The target was NADH-quinone oxidoreductase subunit E.

Target sequence: MKLSKTEIEAIQHEMTLYEDPGAATIEALKIVQEHRGWVSDESLEAAAAVVGVTPTQMEAVATFYNLIFRQPVGRHVIMICDSISCYLTGYEEILAYLKKTLGIEFGQTTPDNRFTLLPICCLGNCDNGPAMRINTDYHGRLTPDKVDAILAEYP

Starting minibinder sequence: GRLIRFIIEQFLEFARQEYMYLRRYIRRQGYSPDSPRVQELEEIFEEKMGKRYQRMLKAVRALQ

Backbone model:
């Protein structure tokens, strides 16, 4: 399987921004994900070839960098922080509510392909906790009632 | 090279910020150093940070 010309050109452009083209590895993964929704094994191998790193090297970067989806995702991706700072603001109760309400665990997608639940390292806004991100939308100061209303906005 | 350094620096900065947040939280709550709650929180911190440390090491080793 091949990356599109658009993807290859975007990755090659990112590579020109660094003296070491391998430093563009994270941006290459982001570009593939923007075009395809997630990064499959085949597209990861193709991106590695463009950047000039091994598939193993690119996989390690993808695994370290939380925002790269290595599995197919539903129509809406819910990301909730599982760090200690987020634990202390009450994310545990909101996370438990989400798991129960959606009937899924981290890494799983609802049967209707509507929501995928993923952990994220930090949303960068502990003062507005508990918070989650759905797709690109930030939702803070969560309660169970707010969660229900927010989820209803994502058919 | 620079990608390895970036990965290590991102981990160290994240770890520092999380530890400082935990220390500030403990101080605000007025917990004694010996309280079971502080011990529990420190164990949670160590577990979460240990998992991220291993992911960082895996990435660094693969890039060497």
């Amino acid at each position: 399987m091949k990356l599109s010309k658009t993807e290859i050109e975007a990755i090659q452009h990112e590579m020109t921004l660094y003296e070491d083209p391998g430093a563009a590895t994270i941006e290459a993964l982001k570009i593939v994900q923007e075009h395809r929704g997630w990064v499959s094994d085949e597209s990861l191998e193709a991106a590695a070839a463009v950047v000039g790193v091994t598939p193993t090297q690119m996989e390690a970067v993808a695994t370290f960098y939380n925002l790269i989806f290595r599995q197919p995702v539903g129509r809406h991706v819910i990301m909730i922080c599982d760090s200690i700072s987020c634990y202390l603001t009450g994310y545990e109760e909101i996370l438990a509510y989400l798991k129960k309400t959606l009937g899924i665990e981290f890494g799983q997608t609802t049967p209707d392909n509507r929501f995928t639940l993923l952990p994220i390292c930090c949303l960068g806004n502990c003062d507005n906790g508990p918070a989650m991100r759905i797709n690109t939308d930030y939702h803070g100061r969560l309660t169970p009632d707010k969660v229900d209303a927010i989820l209803a906005e994502y058919p | 090279g620079r990608l390895i350094r970036f990965i290590i620096e991102q981990f160290l900065e994240f770890a520092r910020q999380e530890y400082m947040y935990l220390r500030r939280y403990i101080r605000r709550q007025g917990y004694s150093p010996d309280s079971p709650r502080v011990q529990e929180l420190e164990e949670i911190f160590e577990e979460k940070m240990g998992k991220r440390y291993q992911r960082m090491l895996k990435a660094v080793r693969a890039l060497q």

All structures and outcomes below are computed predictions, and none was verified by experiment.

## Variant 1

Leu3Met/Phe14Met/Glu18Arg altered the binder's first helix. Leu3 had touched target Ile26, Phe14 had touched Cys121, and Glu18 had hydrogen-bonded to Ser83, Ile84 and Ser85. Once these substitutions were introduced, the predicted interaction weakened. No reliable binding geometry emerged. Arginine may have suited glutamate's hydrogen-bond partners poorly, though its effect was not isolated.

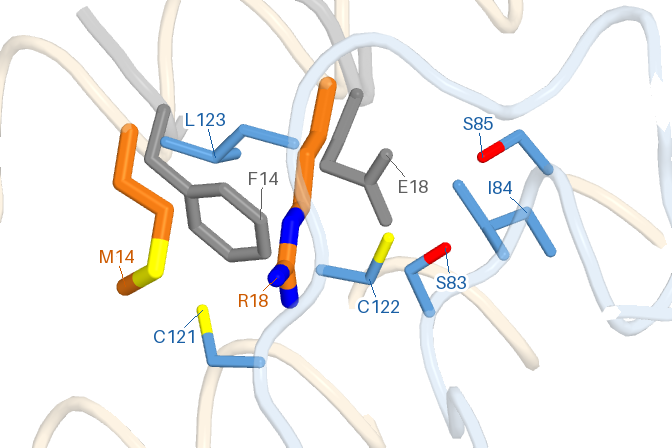
Glu18Arg and Phe14Met (old side chains gray, new orange) near target Ser83, Ile84, Ser85 and Cys121 (blue). Only one of the repeated predictions is pictured each time, with dashes for its possible hydrogen bonds; only those that persist from model to model count as bonds in the text.

## Variant 2

Ile7Asn/Arg52Lys, also made on the starting design, replaced residues lying against target Phe64 and Cys121, respectively. The verdict was reduced predicted binding. The binder could not be placed with confidence, leaving the cause uncertain, although polar asparagine seemed a poor partner for a phenyl ring.

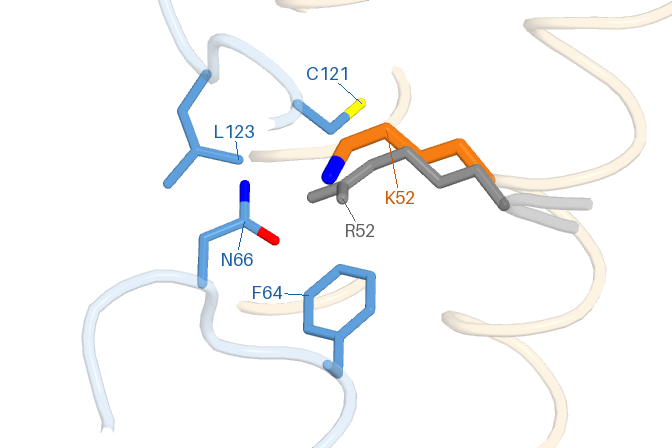
Arg52Lys near target Phe64 and Cys121.

## Variant 3

Ala59Thr/Leu63Phe changed the end of the binder's second helix, where Ala59 had met target Ala60 and Leu63 had met Gln57 and Val61. The variant was predicted to be affinity-preserving. Thr59 hydrogen-bonded to the Ala60 backbone and reached Val61, while Phe63 kept leucine's partners. Binder Phe14 lost target Cys121, possibly offsetting the gains. Neither substitution was kept.

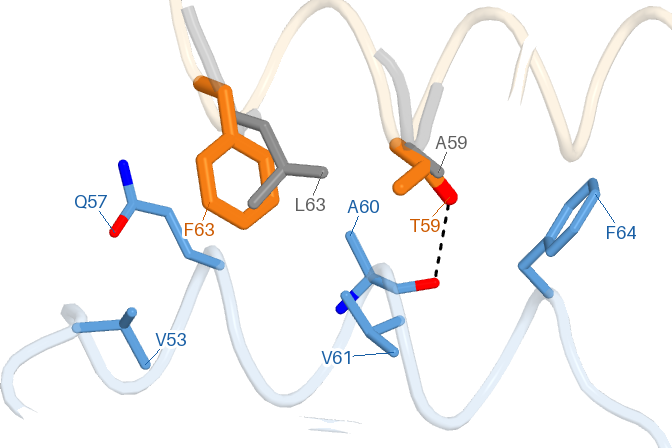
Ala59Thr/Leu63Phe near target Gln57, Ala60 and Val61.

## Variant 4

Arg2Gln replaced a first-helix residue with no lasting target contact. In the model, it left the complex about as stable as before. Gln2 only grazed target Tyr18, Glu19, Asp20 and Ala23, probably too lightly to matter, and was set aside.

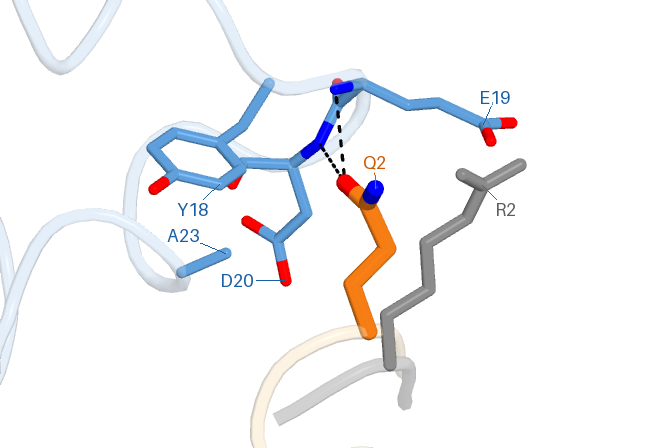
Arg2Gln near target Tyr18, Glu19, Asp20 and Ala23.

## Variant 5

Ile7Ala/Phe14Trp/Tyr21Asn spanned the first helix. Ile7 had contacted target Phe64, Phe14 had contacted Cys121, and Tyr21 had covered Ser85, Leu88 and Cys126. With these substitutions in place, the modelled interaction weakened. No dependable complex was obtained. Shrinking one hydrophobic side chain while enlarging another may have spoiled the fit, but the effects were inseparable.

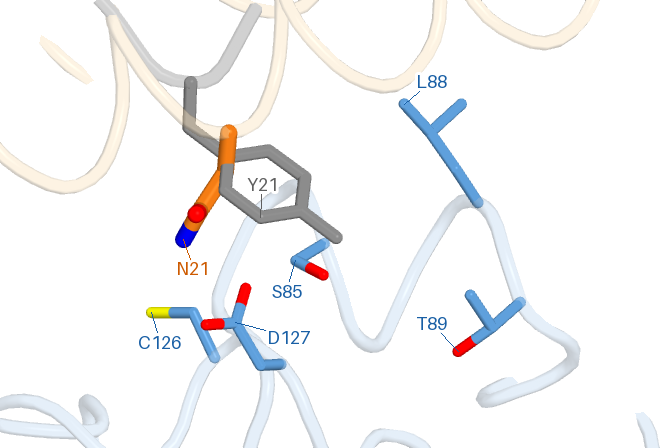
Tyr21Asn near target Ser85, Leu88 and Cys126.

## Variant 6

Tyr25Lys/Glu40Leu changed one residue in each helix. Tyr25 had rested on target Leu88, and Glu40 had brushed Tyr87. The verdict was greatly reduced predicted binding. The binder's position was unresolved. A charge beside hydrophobic Leu88 was one possible cause, and the loss of polarity at binder position 40 another.

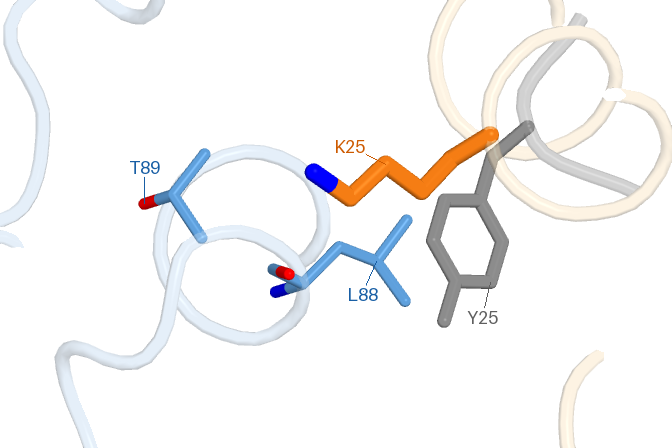
Tyr25Lys, overlaid on the earlier design's pose, near target Leu88 and Thr89.

## Variant 7

Leu3Ile/Arg55Gln replaced a leucine lying against target Ile26 and an arginine skimming Thr63, Phe64 and Asn66. The prediction classed this variant as affinity-preserving. Ile3 met target Gln57 instead, and binder Arg52 gained packing and a backbone hydrogen bond with target Phe64, perhaps an even trade. The starting sequence remained the working design.

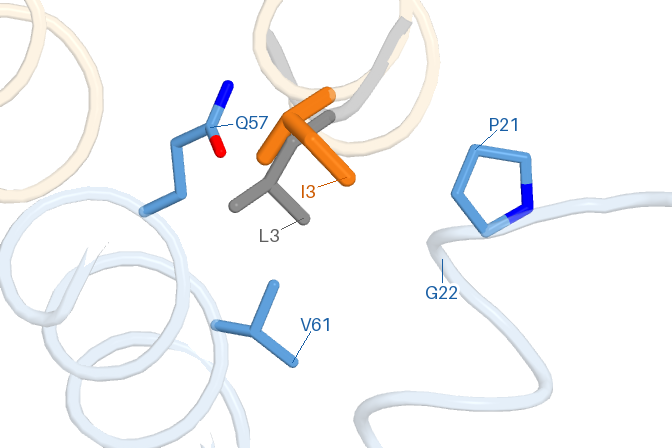
Leu3Ile near target Gln57 and Val61, with the old binder overlaid on the new pose.

## Variant 8

Gln10Glu/Tyr21Asp/Ala59Leu involved both helices. Gln10 had lacked a steady partner, Tyr21 had covered target Ser85, Leu88 and Cys126, and Ala59 had touched only Ala60. The computed outcome was a more stable complex, and this became the working design.

Glu10 hydrogen-bonded to target Tyr65, and Leu59 spread across Ala60, Val61 and Phe64. Asp21 kept only faint contact, and binder Glu18 lost its hydrogen bonds to the target Ser83 and Ser85 side chains. The new hydrogen bond and broader hydrophobic packing plausibly outweighed the losses, though no single substitution could be credited.

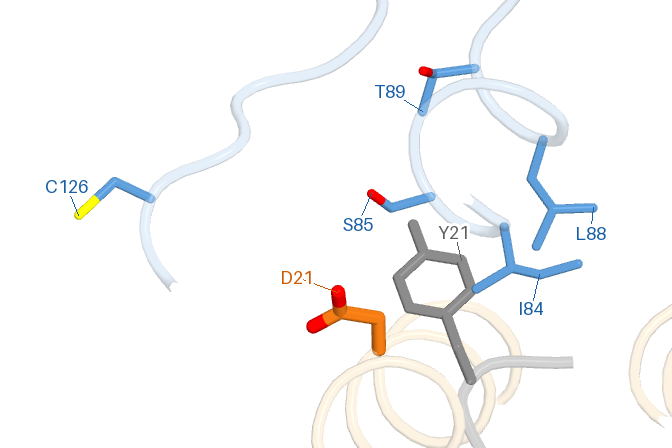
Tyr21Asp near target Ile84, Ser85, Leu88 and Cys126.

## Variant 9

Gln17Arg changed a first-helix residue that had just reached target Leu123 and Gly124. Once it was introduced, the predicted interaction persisted essentially unaltered. Arg17 merely brushed target Asn125, suggesting a peripheral position, and was not retained.

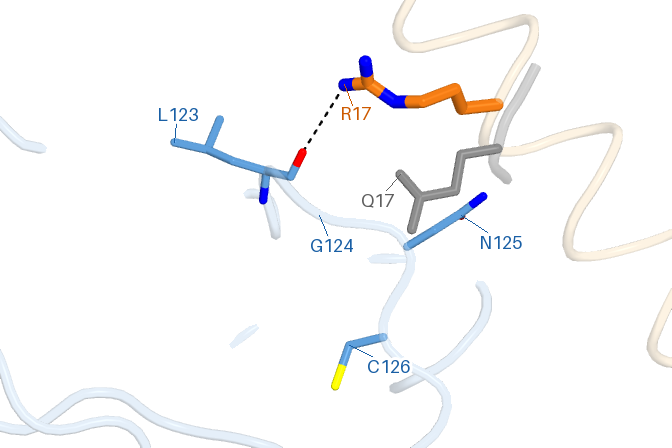
Gln17Arg near target Leu123, Gly124 and Asn125.

## Variant 10

Arg2Gln/Ala62Val altered both ends of the binder. Arg2 had grazed target Ala23, and Ala62 had grazed Gln57 and Ala60. The verdict was improved predicted binding, and both substitutions entered the working design.

Gln2 settled against Ala23. Val62 packed against target Thr56, Gln57 and Ala60, and its backbone hydrogen-bonded to Gln57. Because Arg2Gln alone had been neutral, valine's added bulk seemed the likelier cause, although that earlier comparison used a different background.

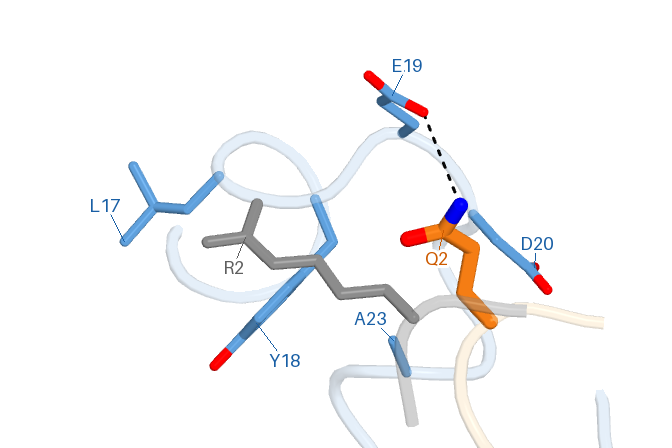
Arg2Gln near target Tyr18, Glu19, Asp20 and Ala23.

## Variant 11

Arg55Gln/Met56Ile replaced two second-helix residues lying against target Phe64, with Arg55 also hydrogen-bonding to its backbone. The variant was modelled as affinity-preserving. Both new residues still met Phe64, and binder Ile7 and Arg52 joined them, perhaps compensating for the lost hydrogen bond. The pair was not carried forward.

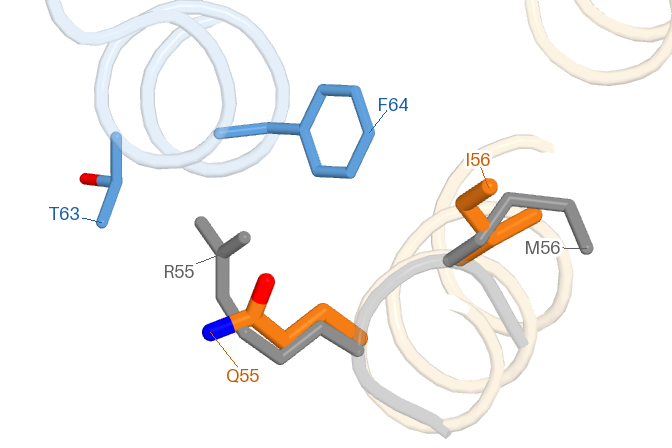
Arg55Gln/Met56Ile near target Thr63 and Phe64.

## Variant 12

Leu3Trp/Ile7Met/Glu10Phe ran along the first helix. Leu3 had contacted target Ala23 and Ile26, Ile7 had brushed Tyr65, and Glu10 had hydrogen-bonded to that tyrosine. The predicted outcome was a strongly destabilized complex. No trustworthy arrangement was found. The two aromatic rings may have crowded the interface, and phenylalanine could not replace glutamate's hydrogen bond.

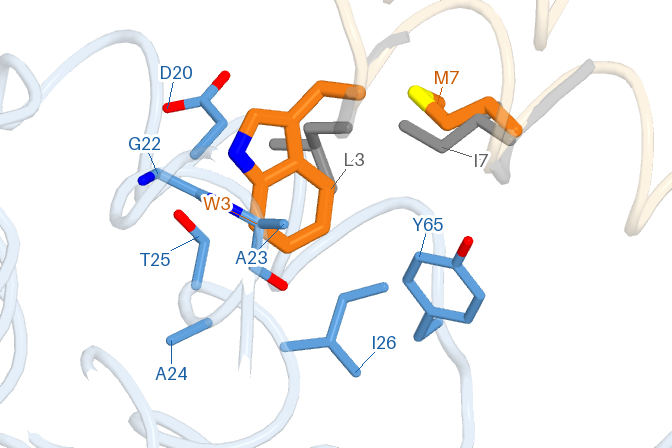
Leu3Trp and Ile7Met, overlaid on the earlier design's pose, near target Ala23, Ile26 and Tyr65.

## Variant 13

Phe6Ile/Phe14Tyr/Tyr25Ala replaced first-helix aromatics that had touched target Ile26, Cys121 and Leu88, respectively. With all three introduced, the computed interaction stayed about the same. Ile6 shifted to target Tyr18, Tyr14 contacted Cys121 and Cys122, and Ala25 met Ser85 and Leu88. Binder Gln29 gained a hydrogen bond to the target backbone while Glu18 lost one, suggesting a balanced rearrangement. The working design stood.

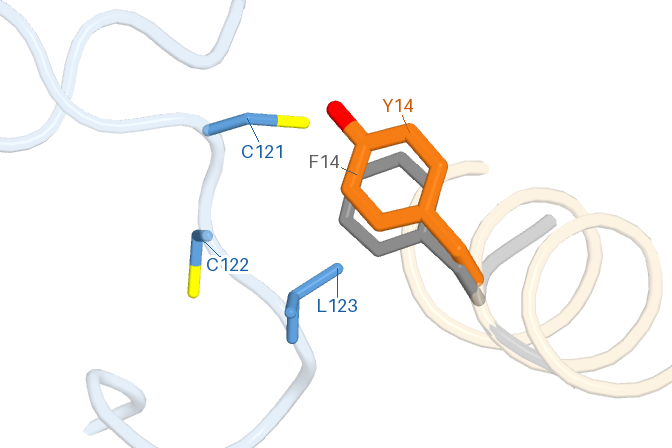
Phe14Tyr near target Cys121, Cys122 and Leu123.

## Variant 14

Lys51Arg changed a second-helix residue without a consistent target partner. The verdict was unchanged predicted binding. Arg51 kept the charge and likewise stayed clear of the target, which probably explained the result. It was not adopted.

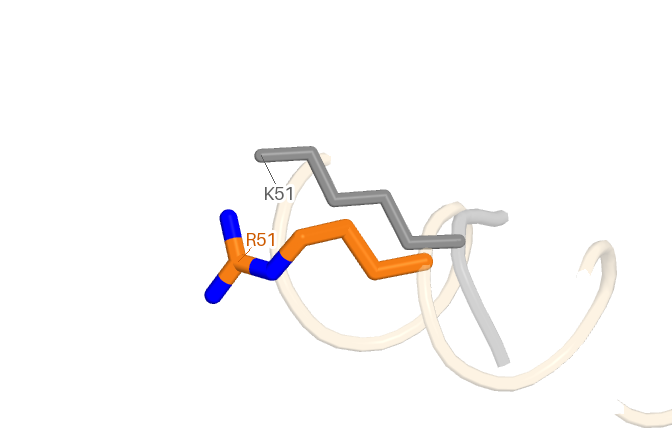
Lys51Arg, with no target residue near enough to draw.

## Variant 15

Leu41Val shortened a second-helix side chain that had only skimmed target Leu88. The variant was predicted to be affinity-enhancing and became the working design. Val41 packed against Leu88, and binder Phe45 gained contact with target Ile84. The smaller side chain may have let this stretch of helix sit more snugly.

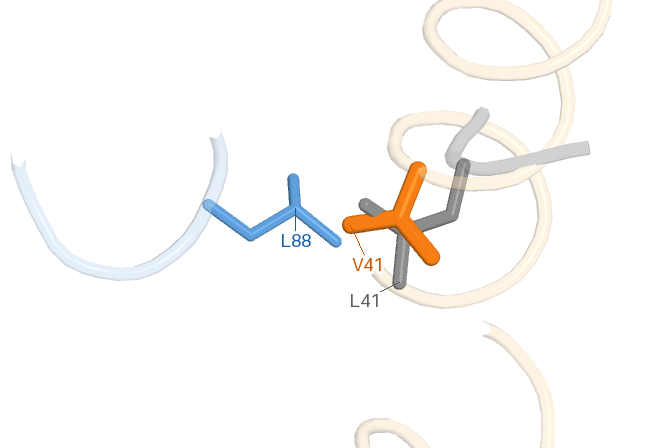
Leu41Val beside target Leu88.

## Variant 16

Lys48Tyr replaced a second-helix residue that had hydrogen-bonded to the target Asp82 backbone and leaned on Tyr87. The modelled outcome was a destabilized complex. Tyr48 hydrogen-bonded to the Asp82 and Ile84 backbones, and binder Arg52 formed a salt bridge with Asp82. However, position 48 left Tyr87, and binder Leu22 lost Ile84. The ring may have disturbed packing, but the contacts did not clearly explain the decline.

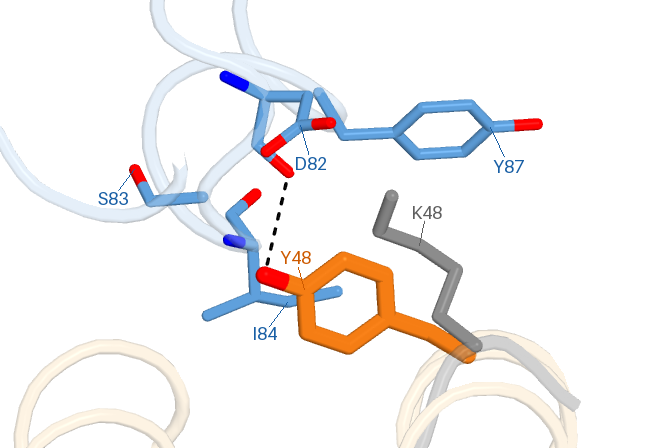
Lys48Tyr near target Asp82, Ser83, Ile84 and Tyr87.

## Variant 17

Phe6Asp/Leu63Lys replaced a ring resting on target Ile26 and a leucine contacting Gln57 and Val61. Once the pair was introduced, the predicted interaction weakened sharply. The model gave no convincing placement. Both substitutions put charges against hydrophobic target residues, where shedding water would probably be costly.

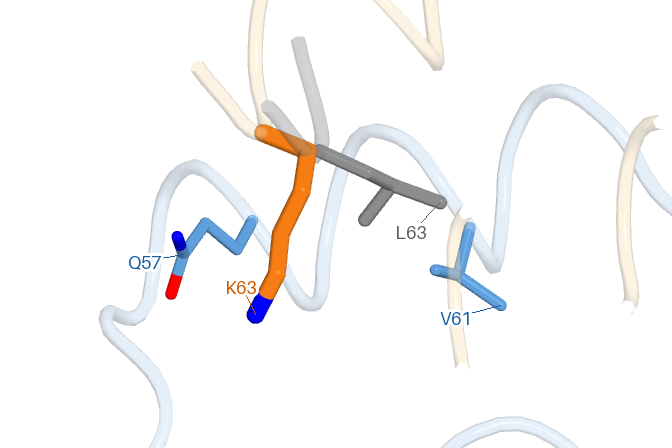
Leu63Lys near target Gln57 and Val61.

## Variant 18

Phe6Met changed the same first-helix neighbor of target Ile26 on its own. The verdict was essentially unchanged predicted binding. Met6 contacted target Tyr18, as Ile6 had, suggesting that this position accepted several hydrophobic shapes. The working design kept Phe6.

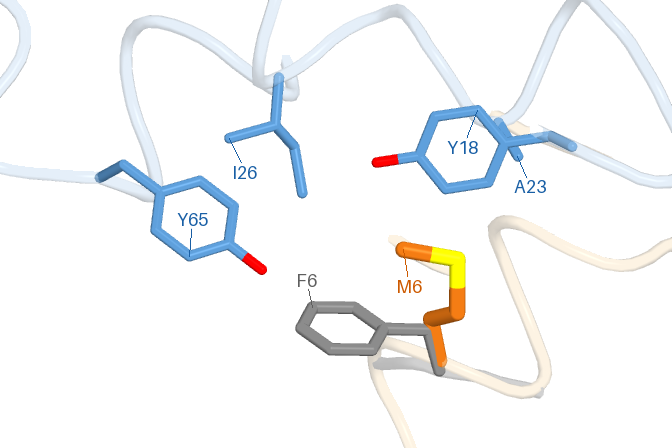
Phe6Met near target Tyr18 and Ile26.

## Variant 19

Ile44Phe/Arg55Phe/Met56Trp put three aromatics into the second helix. Ile44 had touched target Tyr87 and the other two Phe64, whose backbone Arg55 had also hydrogen-bonded. The variant was predicted to be strongly affinity-lowering.

All three kept their packing partners, and binder Arg52 gained a salt bridge with target Asp82. However, binder positions 48 and 55 lost their hydrogen bonds to the target backbone, and Leu22 lost target Ile84. As with Lys48Tyr, added bulk may have shifted the fit.

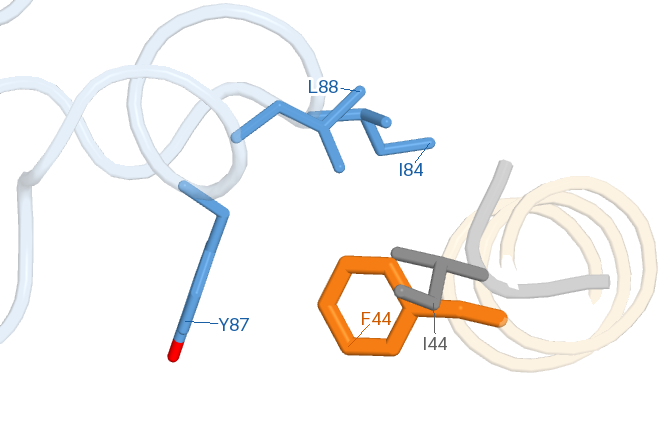
Ile44Phe near target Ile84, Tyr87 and Leu88.

## Final design

The best design was variant 15, carrying Arg2Gln/Gln10Glu/Tyr21Asp/Leu41Val/Ala59Leu/Ala62Val. Its predicted binding was far better than the starting design's, and its interface was modelled with confidence.

Final sequence: GQLIRFIIEEFLEFARQEYMDLRRYIRRQGYSPDSPRVQEVEEIFEEKMGKRYQRMLKLVRVLQ

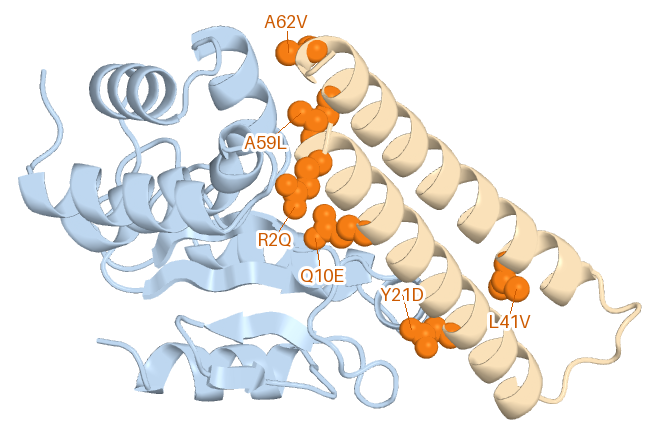
The final complex, with the target pale blue, the binder pale orange and side chains differing from the start as orange spheres.

## What the predictions favored

The predictions favored medium-sized hydrophobic side chains at binder positions 56, 59, 62 and 63, along the target helix from Thr56 to Phe64. Binder Leu22, Val41, Ile44 and Phe45 covered a second patch at target Ile84, Tyr87 and Leu88, where valine outperformed leucine at position 41. Nonpolar residues at binder positions 3 and 6 met target Ile26, and an aromatic at 14 met Cys121.

Among polar contacts, the favored design paired binder Glu10 with target Tyr65, while binder Gln2, Glu18, Lys48 and Arg55 hydrogen-bonded to the target backbone. Binder Arg5 and Arg28 formed salt bridges with target Glu19 and Asp127.

The predictions disfavored variants that placed charges against hydrophobic patches, reversed the charge at binder position 18, or added bulky aromatics at 3, 10, 44, 48, 55 or 56. Of these, only Lys48Tyr was tested alone.